The target is an OB domain-containing protein from Methanomicrobia. The site considered here comprises several β-strands, their adjoining loops and a helix near the C-terminus.

Target sequence: MQREYEKHGFFSFSSSRNRELCCVKHGESEINTVCRVLNVSRKEIRTKEGDKKIVFRGIIADDTAKLPFVSWAEREELVKDTVVQIEDASVKRWKGLATLYIGENTNVSVIEEDIGFPGYGELIKPKKRSIGEIVGCEGAFDVIVEGNIVSISAGATKRTLVLDDGTGAVFIELRDKEKGIYFGMPVKARGNVVHSEKGFVLMVEEVKISGETFIITEMNNFLCRYT

The starting design is a 92-residue minibinder: MSIKEKALRVAELALKEIREGRKEGEPFNVEVEGYRFEIIHEIKGDRVLMLIRVFREGSEKILIQIAVYVPFESKRALEMLADRIKYYLYMV

Predicted complex (target, then binder):
Amino acid sequence: MQREYEKHGFFSFSSSRNRELCCVKHGESEINTVCRVLNVSRKEIRTKEGDKKIVFRGIIADDTAKLPFVSWAEREELVKDTVVQIEDASVKRWKGLATLYIGENTNVSVIEEDIGFPGYGELIKPKKRSIGEIVGCEGAFDVIVEGNIVSISAGATKRTLVLDDGTGAVFIELRDKEKGIYFGMPVKARGNVVHSEKGFVLMVEEVKISGETFIITEMNNFLCRYT
Amino acid sequence: MSIKEKALRVAELALKEIREGRKEGEPFNVEVEGYRFEIIHEIKGDRVLMLIRVFREGSEKILIQIAVYVPFESKRALEMLADRIKYYLYMV
């Protein structure tokens, strides 16, 4: 199904070649996409030789996902709240997350006309996504996941937990030994889902107990009878 | 066997037992390459709830306890159960 902004003529201009941010994967090149810049900041890094280098890092978004990006040079088009067309970017995984790299041959152009692209206020909010979708996309930046704790490891680490939303499962890392964690507990968590060698891990930034999980009632009744 | 292959085999055997009418609430065992999986299940409409306890061969100590909720009548049920079991086996 076509999006509203594609209906207003952008489809013939860009849509058949453009990629959704949720779908880009490590190792891809020649990536074209339309996105809103959510932030950008200048960062100093050190090369392996010890030299200082300036890079520009930030977050871009479309209606499917937020994605971190890196630009090796300053780009006047990469300004907060600007809608841009990016052409010939590449994607590499960095710290478990797909990251868009804007290099020398990457074209960035501002889309100044009102095409109905999602606004900054909408895109800055974390998007709720199913675990199955996130795993199929090999990770996610700044999402909300809602589900139940369905495993608490008794092995080498006592804080290893699994969160399941009925569509998939992820490892969950909680800091400060979250008190009151129990088997079947409903969880609404915000964070990044990163890909590691052993599976996907939700790196939690915020967590709260939700009373609205629709899977939990059946699971709780089941667990009460057998555990 | 790889962890992926073990997970698939466990999923196959577990679903087979349940589809052949294994009594709900009564534990049954599946053994795969050095591990024993004790399974309790309930069928809820088109879905199955499963509690799986993993033991190392010859041990009474639970290595991990897993709860799984699978769309039992889906043609993808095997894939979905195997994927969840695989995920939990990395915790052992």

All structures and effects on binding come from computational prediction, and none has been measured. Each candidate is built from and compared with the best design so far, called the template.

## Candidate 1: I66L

Binder Ile66 lies in strand 4 and has no assignable contacts, because the starting design cannot be placed reliably on the target. Seemingly, the I66L variant's predicted affinity is lower than the template's. Its placement is also uncertain, leaving the decline unexplained.

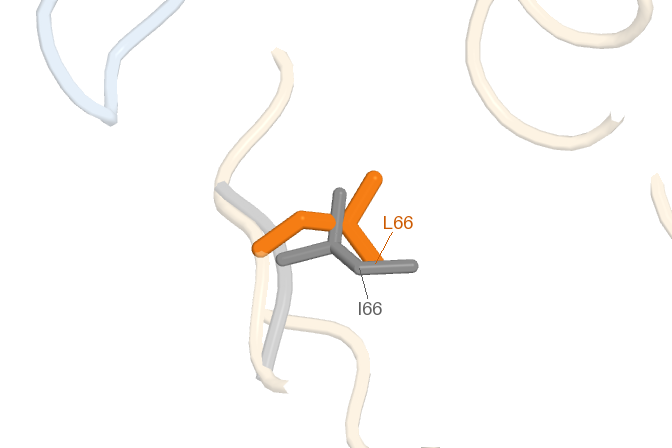
I66L, with the old binder overlaid on the new pose, the old side chain gray and the new orange; target residues, elsewhere blue, are too distant to appear. Each close-up shows one of several predicted models, with close polar atoms joined by dashes; some don't hold up in repeat predictions, and the text doesn't count them.

## Candidate 2: A67T

Binder Ala67, also in strand 4, likewise has no defined partners. Once A67T is made, the modelled interaction is undermined. Threonine adds a hydroxyl and a branch that generally suits strands, but no dependable binding mode emerges to interpret.

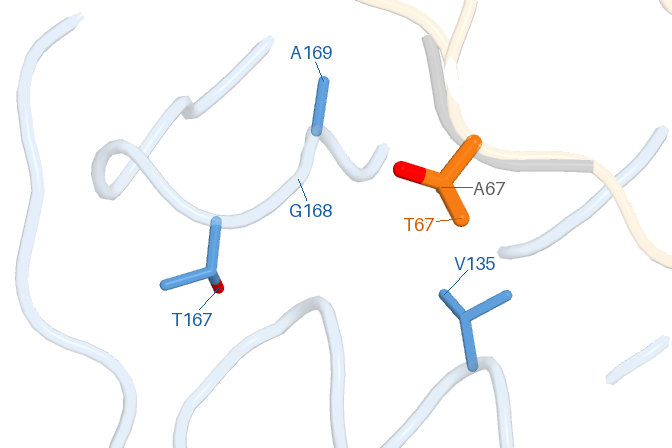
A67T near target Val135, Thr167, Gly168 and Ala169, with the old binder overlaid on the new pose.

## Candidate 3: E42Y

Binder Glu42, in strand 2, has no established contacts at this stage. E42Y replaces its charge with an aromatic ring, and predicted affinity falls. The complex remains too uncertain to suggest why, and the starting design stays the template.

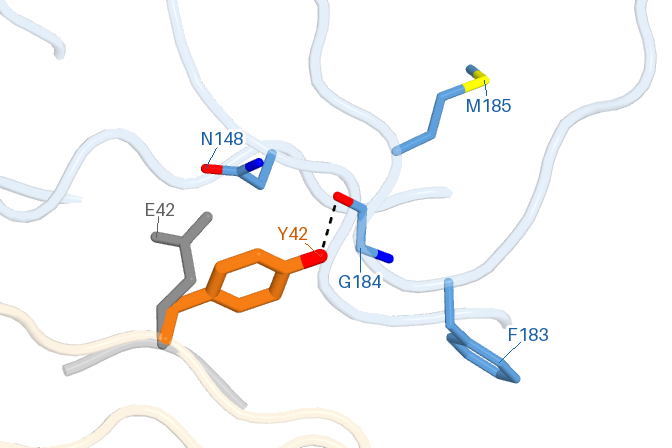
E42Y near target Asn148, Phe183 and Met185, with the old binder overlaid on the new pose.

## Candidate 4: Y88M

Binder Tyr88 sits in helix 2, again without known partners. For the Y88M variant, binding is predicted to improve. Met88 makes no persistent contact with the target, so the benefit may be indirect, perhaps arising from how the helix settles around a slimmer, flexible side chain. This candidate becomes the template.

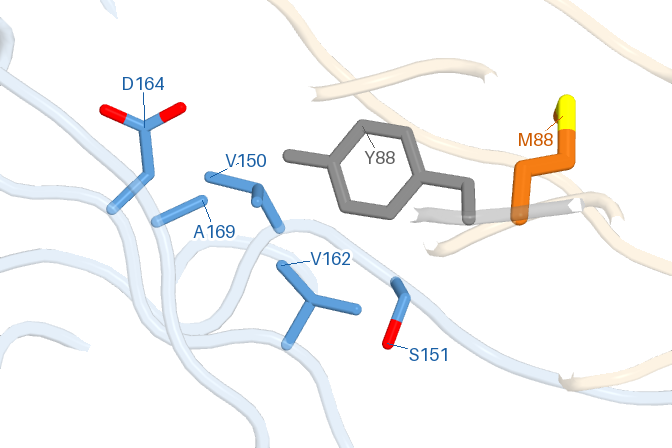
Y88M with target Val150, Ser151, Val162, Asp164 and Ala169.

## Candidate 5: I64N

Binder Ile64, in strand 4, rests against target Ser153. In mutant I64N, computed binding is greatly enhanced. Asn64 hydrogen-bonds to target Ser151, suggesting that an amide suits this serine-bearing surface better than a hydrocarbon does. The gain comes although binder Leu51 and Arg84 lose packing against target Thr227 and Asp164, respectively, and binder Arg53 loses a hydrogen bond to the backbone of target Tyr226. The change is carried forward.

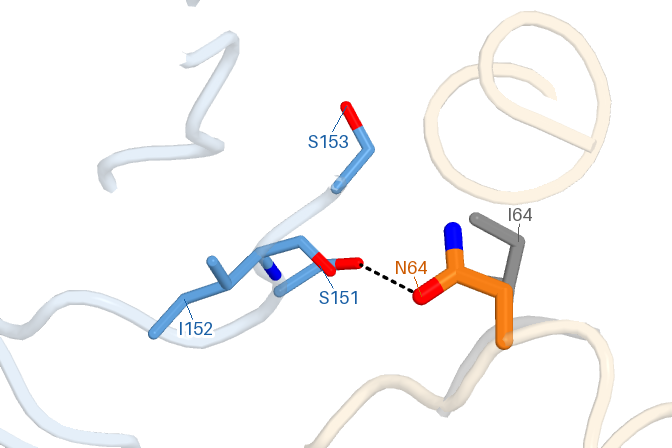
I64N with target Ser151, Ile152 and Ser153.

## Candidate 6: I40L/A67W

Binder Ile40, in strand 2, touches target Tyr226. Binder Ala67 shares a backbone hydrogen bond with target Val150 and lies against Val150, Phe183, Met219 and Leu223. Put simply, I40L/A67W is predicted to leave the binder sticking about as before.

Leu40 adds target Phe222. Trp67 keeps the backbone bond and reaches target Ile216 and Phe222 but gives up Leu223, while binder Leu49 loses target Met219. Gains and losses may cancel, and neither change is kept.

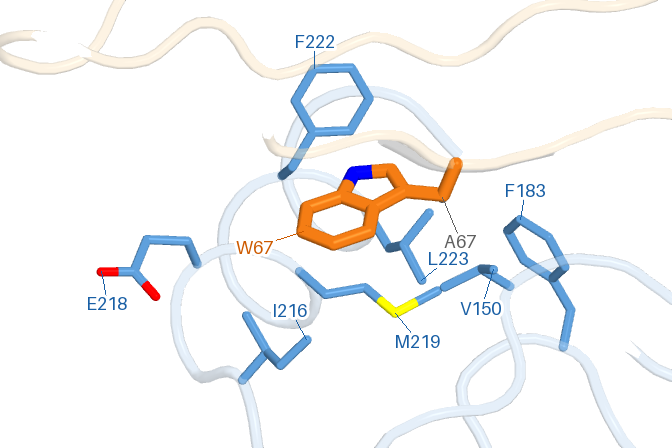
A67W with target Val150, Phe183, Ile216, Met219, Phe222 and Leu223.

## Candidate 7: Y69R/K86E

Binder Tyr69, in strand 4, lies against target Ile216 and Glu218, while binder Lys86, in helix 2, grazes target Lys198. The Y69R/K86E variant's computed affinity appears far lower than the template's. No reliable complex forms, although both new charges look complementary to nearby target residues. Lost aromatic packing could be responsible, but the two changes cannot be separated.

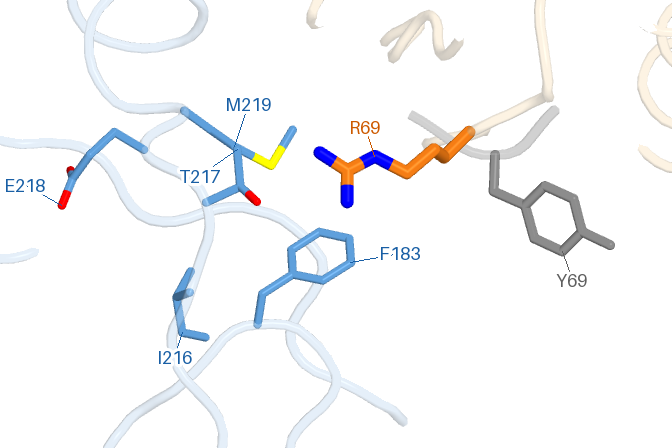
Y69R with target Phe183, Ile216, Glu218 and Met219.

## Candidate 8: Y87S

Binder Tyr87, in helix 2, nestles against target Val162, Ala169, Val170 and Phe171 and hydrogen-bonds to the backbones of Ala169 and Phe200. Once Y87S is made, the predicted interaction is severely undermined. The binder no longer has a settled position. Serine retains a hydroxyl but is probably too short to fill the ring's space or reach the same backbone groups.

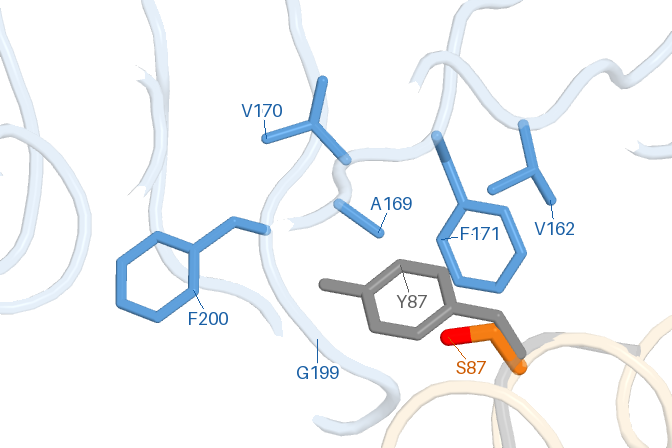
Y87S overlaid on the template's pose, with target Val162, Ala169, Val170, Phe171 and Phe200.

## Candidate 9: Y69M/M91W

Binder Tyr69 contacts target Ile216 and Glu218, and binder Met91, in helix 2, covers target Ser151, Ile152, Ser153, Thr160, Val162 and Phe171. The binder is modified through Y69M/M91W, and its expected affinity falls sharply. No new contacts can be trusted. Tryptophan may be too bulky here, although losing the Tyr69 ring is also a plausible cause.

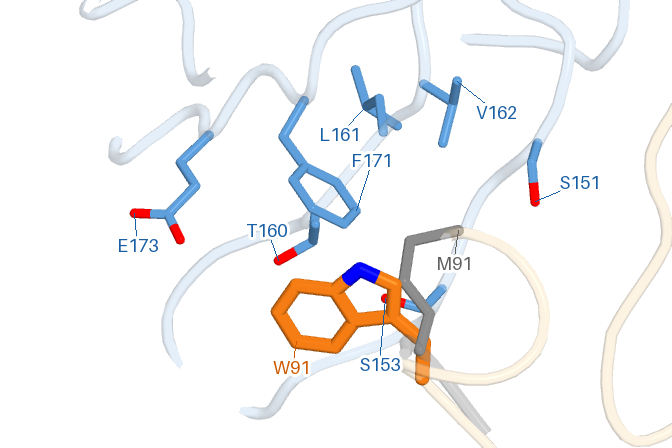
M91W overlaid on the template's pose, with target Ser151, Ser153, Thr160, Val162 and Phe171.

## Candidate 10: N64L

Binder Asn64 forms a hydrogen bond with target Ser151. For the N64L variant, modelled binding deteriorates greatly, and the binder's placement becomes uncertain. Leucine is similar in size, but its side chain cannot hydrogen-bond. Since isoleucine also fares much worse than asparagine, polarity probably matters here.

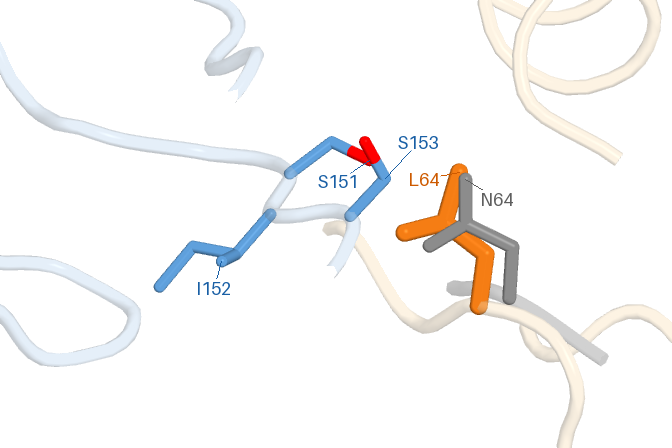
N64L overlaid on the template's pose, with target Ser151, Ile152 and Ser153.

## Candidate 11: I40M/L49N

Binder Ile40 touches target Tyr226, and binder Leu49, in strand 3, meets Glu218, Met219 and Phe222 of the same target helix. In mutant I40M/L49N, predicted binding is enhanced.

Met40 spans target Phe222 and Tyr226, whereas Asn49 retains only Phe222. Binder Lys44, Leu51 and Tyr69 gain contacts with target Glu218, Leu223 and Met219, respectively. The sheet may therefore seat better against the helix, though neither change can be credited alone. Both enter the template.

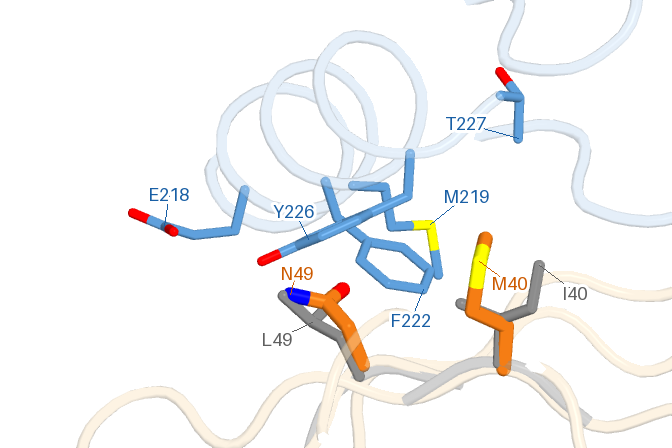
I40M/L49N with target Glu218, Met219, Phe222 and Tyr226.

## Candidate 12: H41F

Binder His41, in strand 2, only brushes target Phe222. In short, with H41F the binder is expected to hold about as tightly as before. Phe41 is equally peripheral, which probably explains why its hydrophobic ring adds little. Binder Leu51 loses target Leu223, and the template is unchanged.

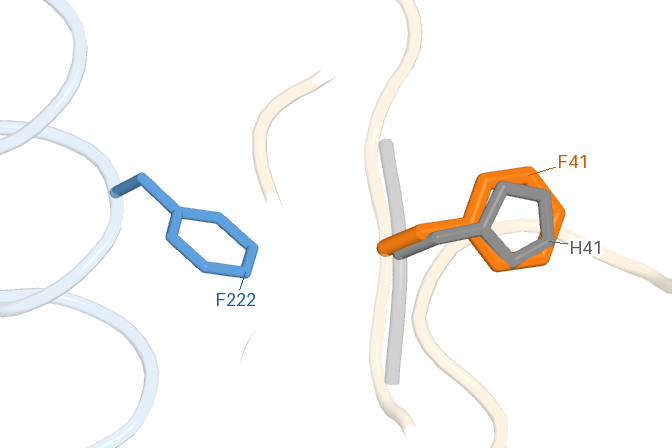
H41F with target Phe222.

## Candidate 13: L51I/M91Q

Binder Leu51, in strand 3, contacts target Phe222 and Leu223, while binder Met91 covers target Ser151, Ser153, Thr160, Val162 and Phe171. Compared with the template's, the L51I/M91Q variant's predicted affinity is far lower.

Ile51 keeps both partners and adds target Tyr226. Gln91 hydrogen-bonds to the backbone of target Thr160 but packs only against Phe171. Binder Glu42 and Arg47 lose hydrogen bonds to target Tyr226 and Gly166, and binder Lys44 leaves target Glu218. The new polar bond may be poor compensation for lost packing at position 91, although L51I could contribute.

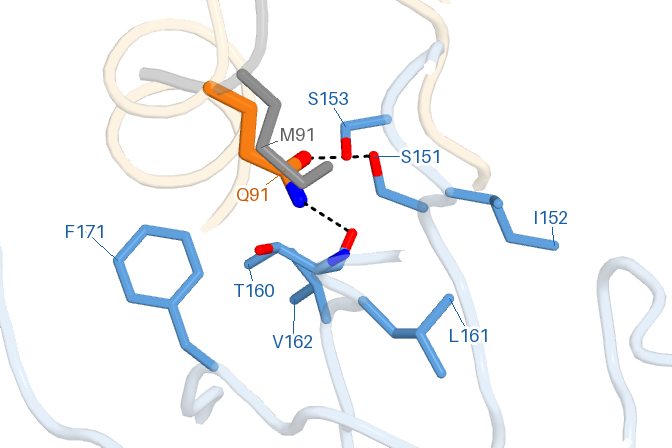
M91Q with target Ser151, Ser153, Thr160, Val162 and Phe171.

## Candidate 14: H41I/E42W

Binder His41 skims target Phe222. Its neighbour Glu42 lies against target Phe222 and Tyr226, hydrogen-bonds to the latter and forms a salt bridge with Arg225. Once H41I/E42W is made, the computed interaction is weakened.

Trp42 retains the packing but neither polar interaction, and Ile41 has no lasting contact. Binder Arg47 and Leu51 also lose their links to target Gly166 and Leu223. Removing the charge opposite Arg225 is a likely cause, though it is not tested alone.

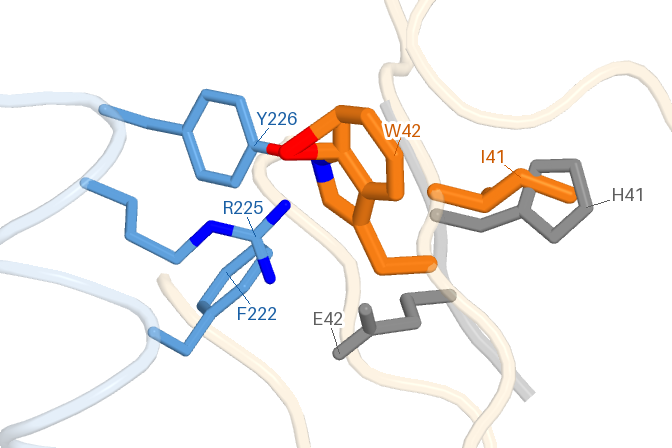
H41I/E42W with target Phe222, Arg225 and Tyr226.

## Candidate 15: M91L

Binder Met91 lies across the target patch around Thr160, Val162 and Phe171. The binder is altered through M91L alone, and its predicted affinity holds roughly steady. Leu91 keeps target Ser153, Thr160 and Phe171 but not Ser151 or Val162, and binder Glu42 parts from target Tyr226. A medium-sized hydrophobic side chain seems sufficient. The template retains methionine.

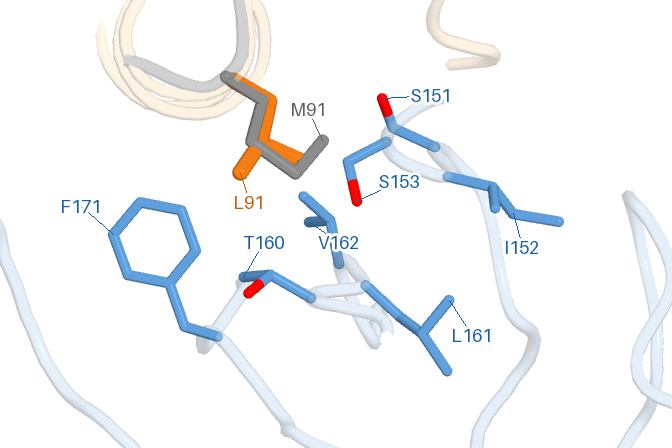
M91L with target Ser151, Ser153, Thr160, Val162 and Phe171.

## Candidate 16: R84Y

Binder Arg84, in helix 2, forms a salt bridge with target Asp164 and rests on Gly168 and Ala169. For the R84Y variant, binding is predicted to deteriorate severely. No well-defined complex remains, plausibly because tyrosine's rigid, neutral ring cannot replace the charge pair.

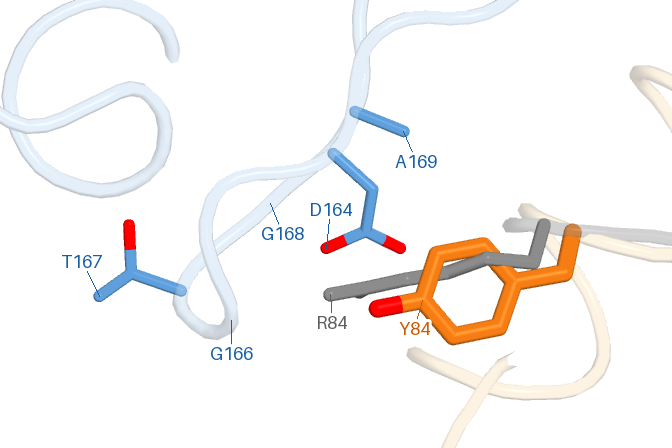
R84Y overlaid on the template's pose, with target Asp164, Gly168 and Ala169.

## Candidate 17: R84L

Binder Arg84, the partner of target Asp164, is now exchanged for a compact aliphatic residue. In mutant R84L, modelled binding is greatly diminished. The binder again lacks a reliable position. With leucine and tyrosine both costly, the loss of arginine's charge and reach is a likelier explanation than ring bulk.

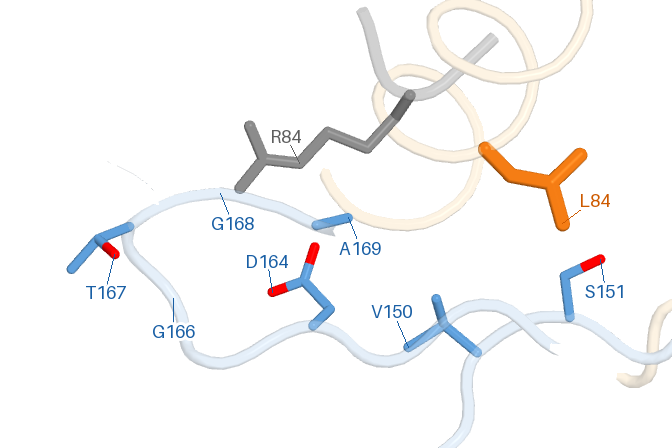
R84L with target Val150, Asp164, Gly168 and Ala169.

## Candidate 18: E42D

Binder Glu42 engages target Phe222, Arg225 and Tyr226. Put simply, shortening it through E42D leaves the binder's predicted grip about the same. Asp42 keeps the Phe222 contact and the Arg225 salt bridge but loses Tyr226, while binder Lys44 and Leu51 lose target Glu218 and Leu223. The charge thus appears more important than the hydrogen bond to Tyr226. The change is not adopted.

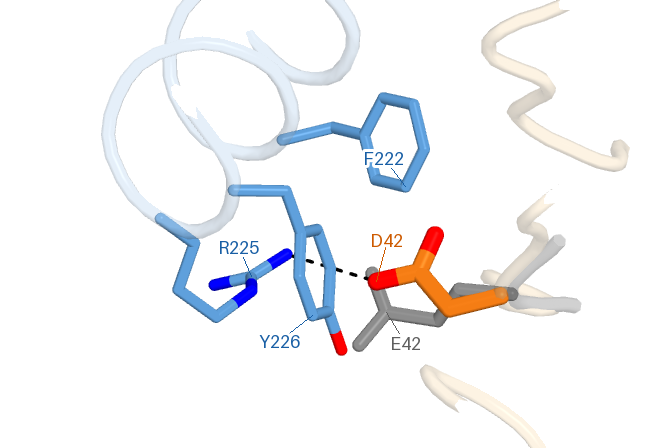
E42D with target Phe222, Arg225 and Tyr226.

## The resulting design

The best design overall is candidate 11, which carries I40M/L49N/I64N/Y88M. It has a confidently modelled interface and is predicted to bind far better than the starting design.

Final sequence: MSIKEKALRVAELALKEIREGRKEGEPFNVEVEGYRFEIMHEIKGDRVNMLIRVFREGSEKILNQIAVYVPFESKRALEMLADRIKYMLYMV

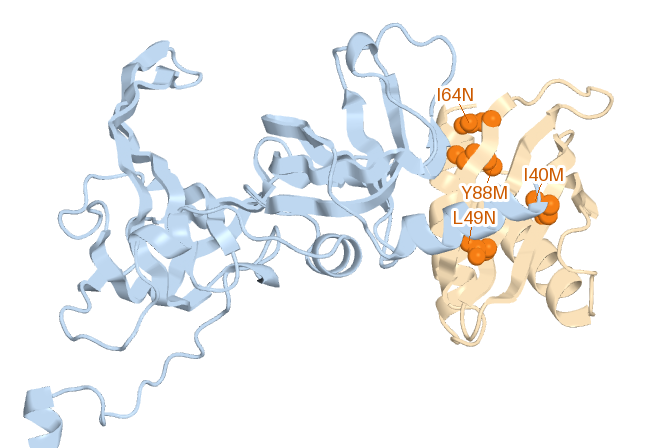
The final complex, with the target pale blue, the binder pale orange and side chains that differ from the start as orange spheres.

Along binder helix 2, the predictions favor arginine at 84 opposite target Asp164, and tyrosine at 87 for both packing and hydrogen bonds to the target backbone. Position 91 accepts methionine or leucine against target Thr160 and Phe171. Methionine is preferred to tyrosine at 88, for reasons the contacts do not reveal.

On the binder's sheet, they favor asparagine at 64 to hydrogen-bond with target Ser151, near the backbone pairing of binder Ala67 with target Val150. Facing the target helix, they favor Met40 and Asn49 as a pair, an acidic residue at 42 opposite target Arg225, and possibly Tyr69, which is only ever replaced alongside another change.

The predictions argue against aliphatic side chains at 64, neutral hydrophobic ones at 84 and removal of the ring at 87. Less certainly, because the evidence comes from paired changes, they disfavor very bulky or polar residues at 91 and loss of the charge at 42. Added hydrophobic bulk at 41 or 67 brings no evident benefit in the combinations tried.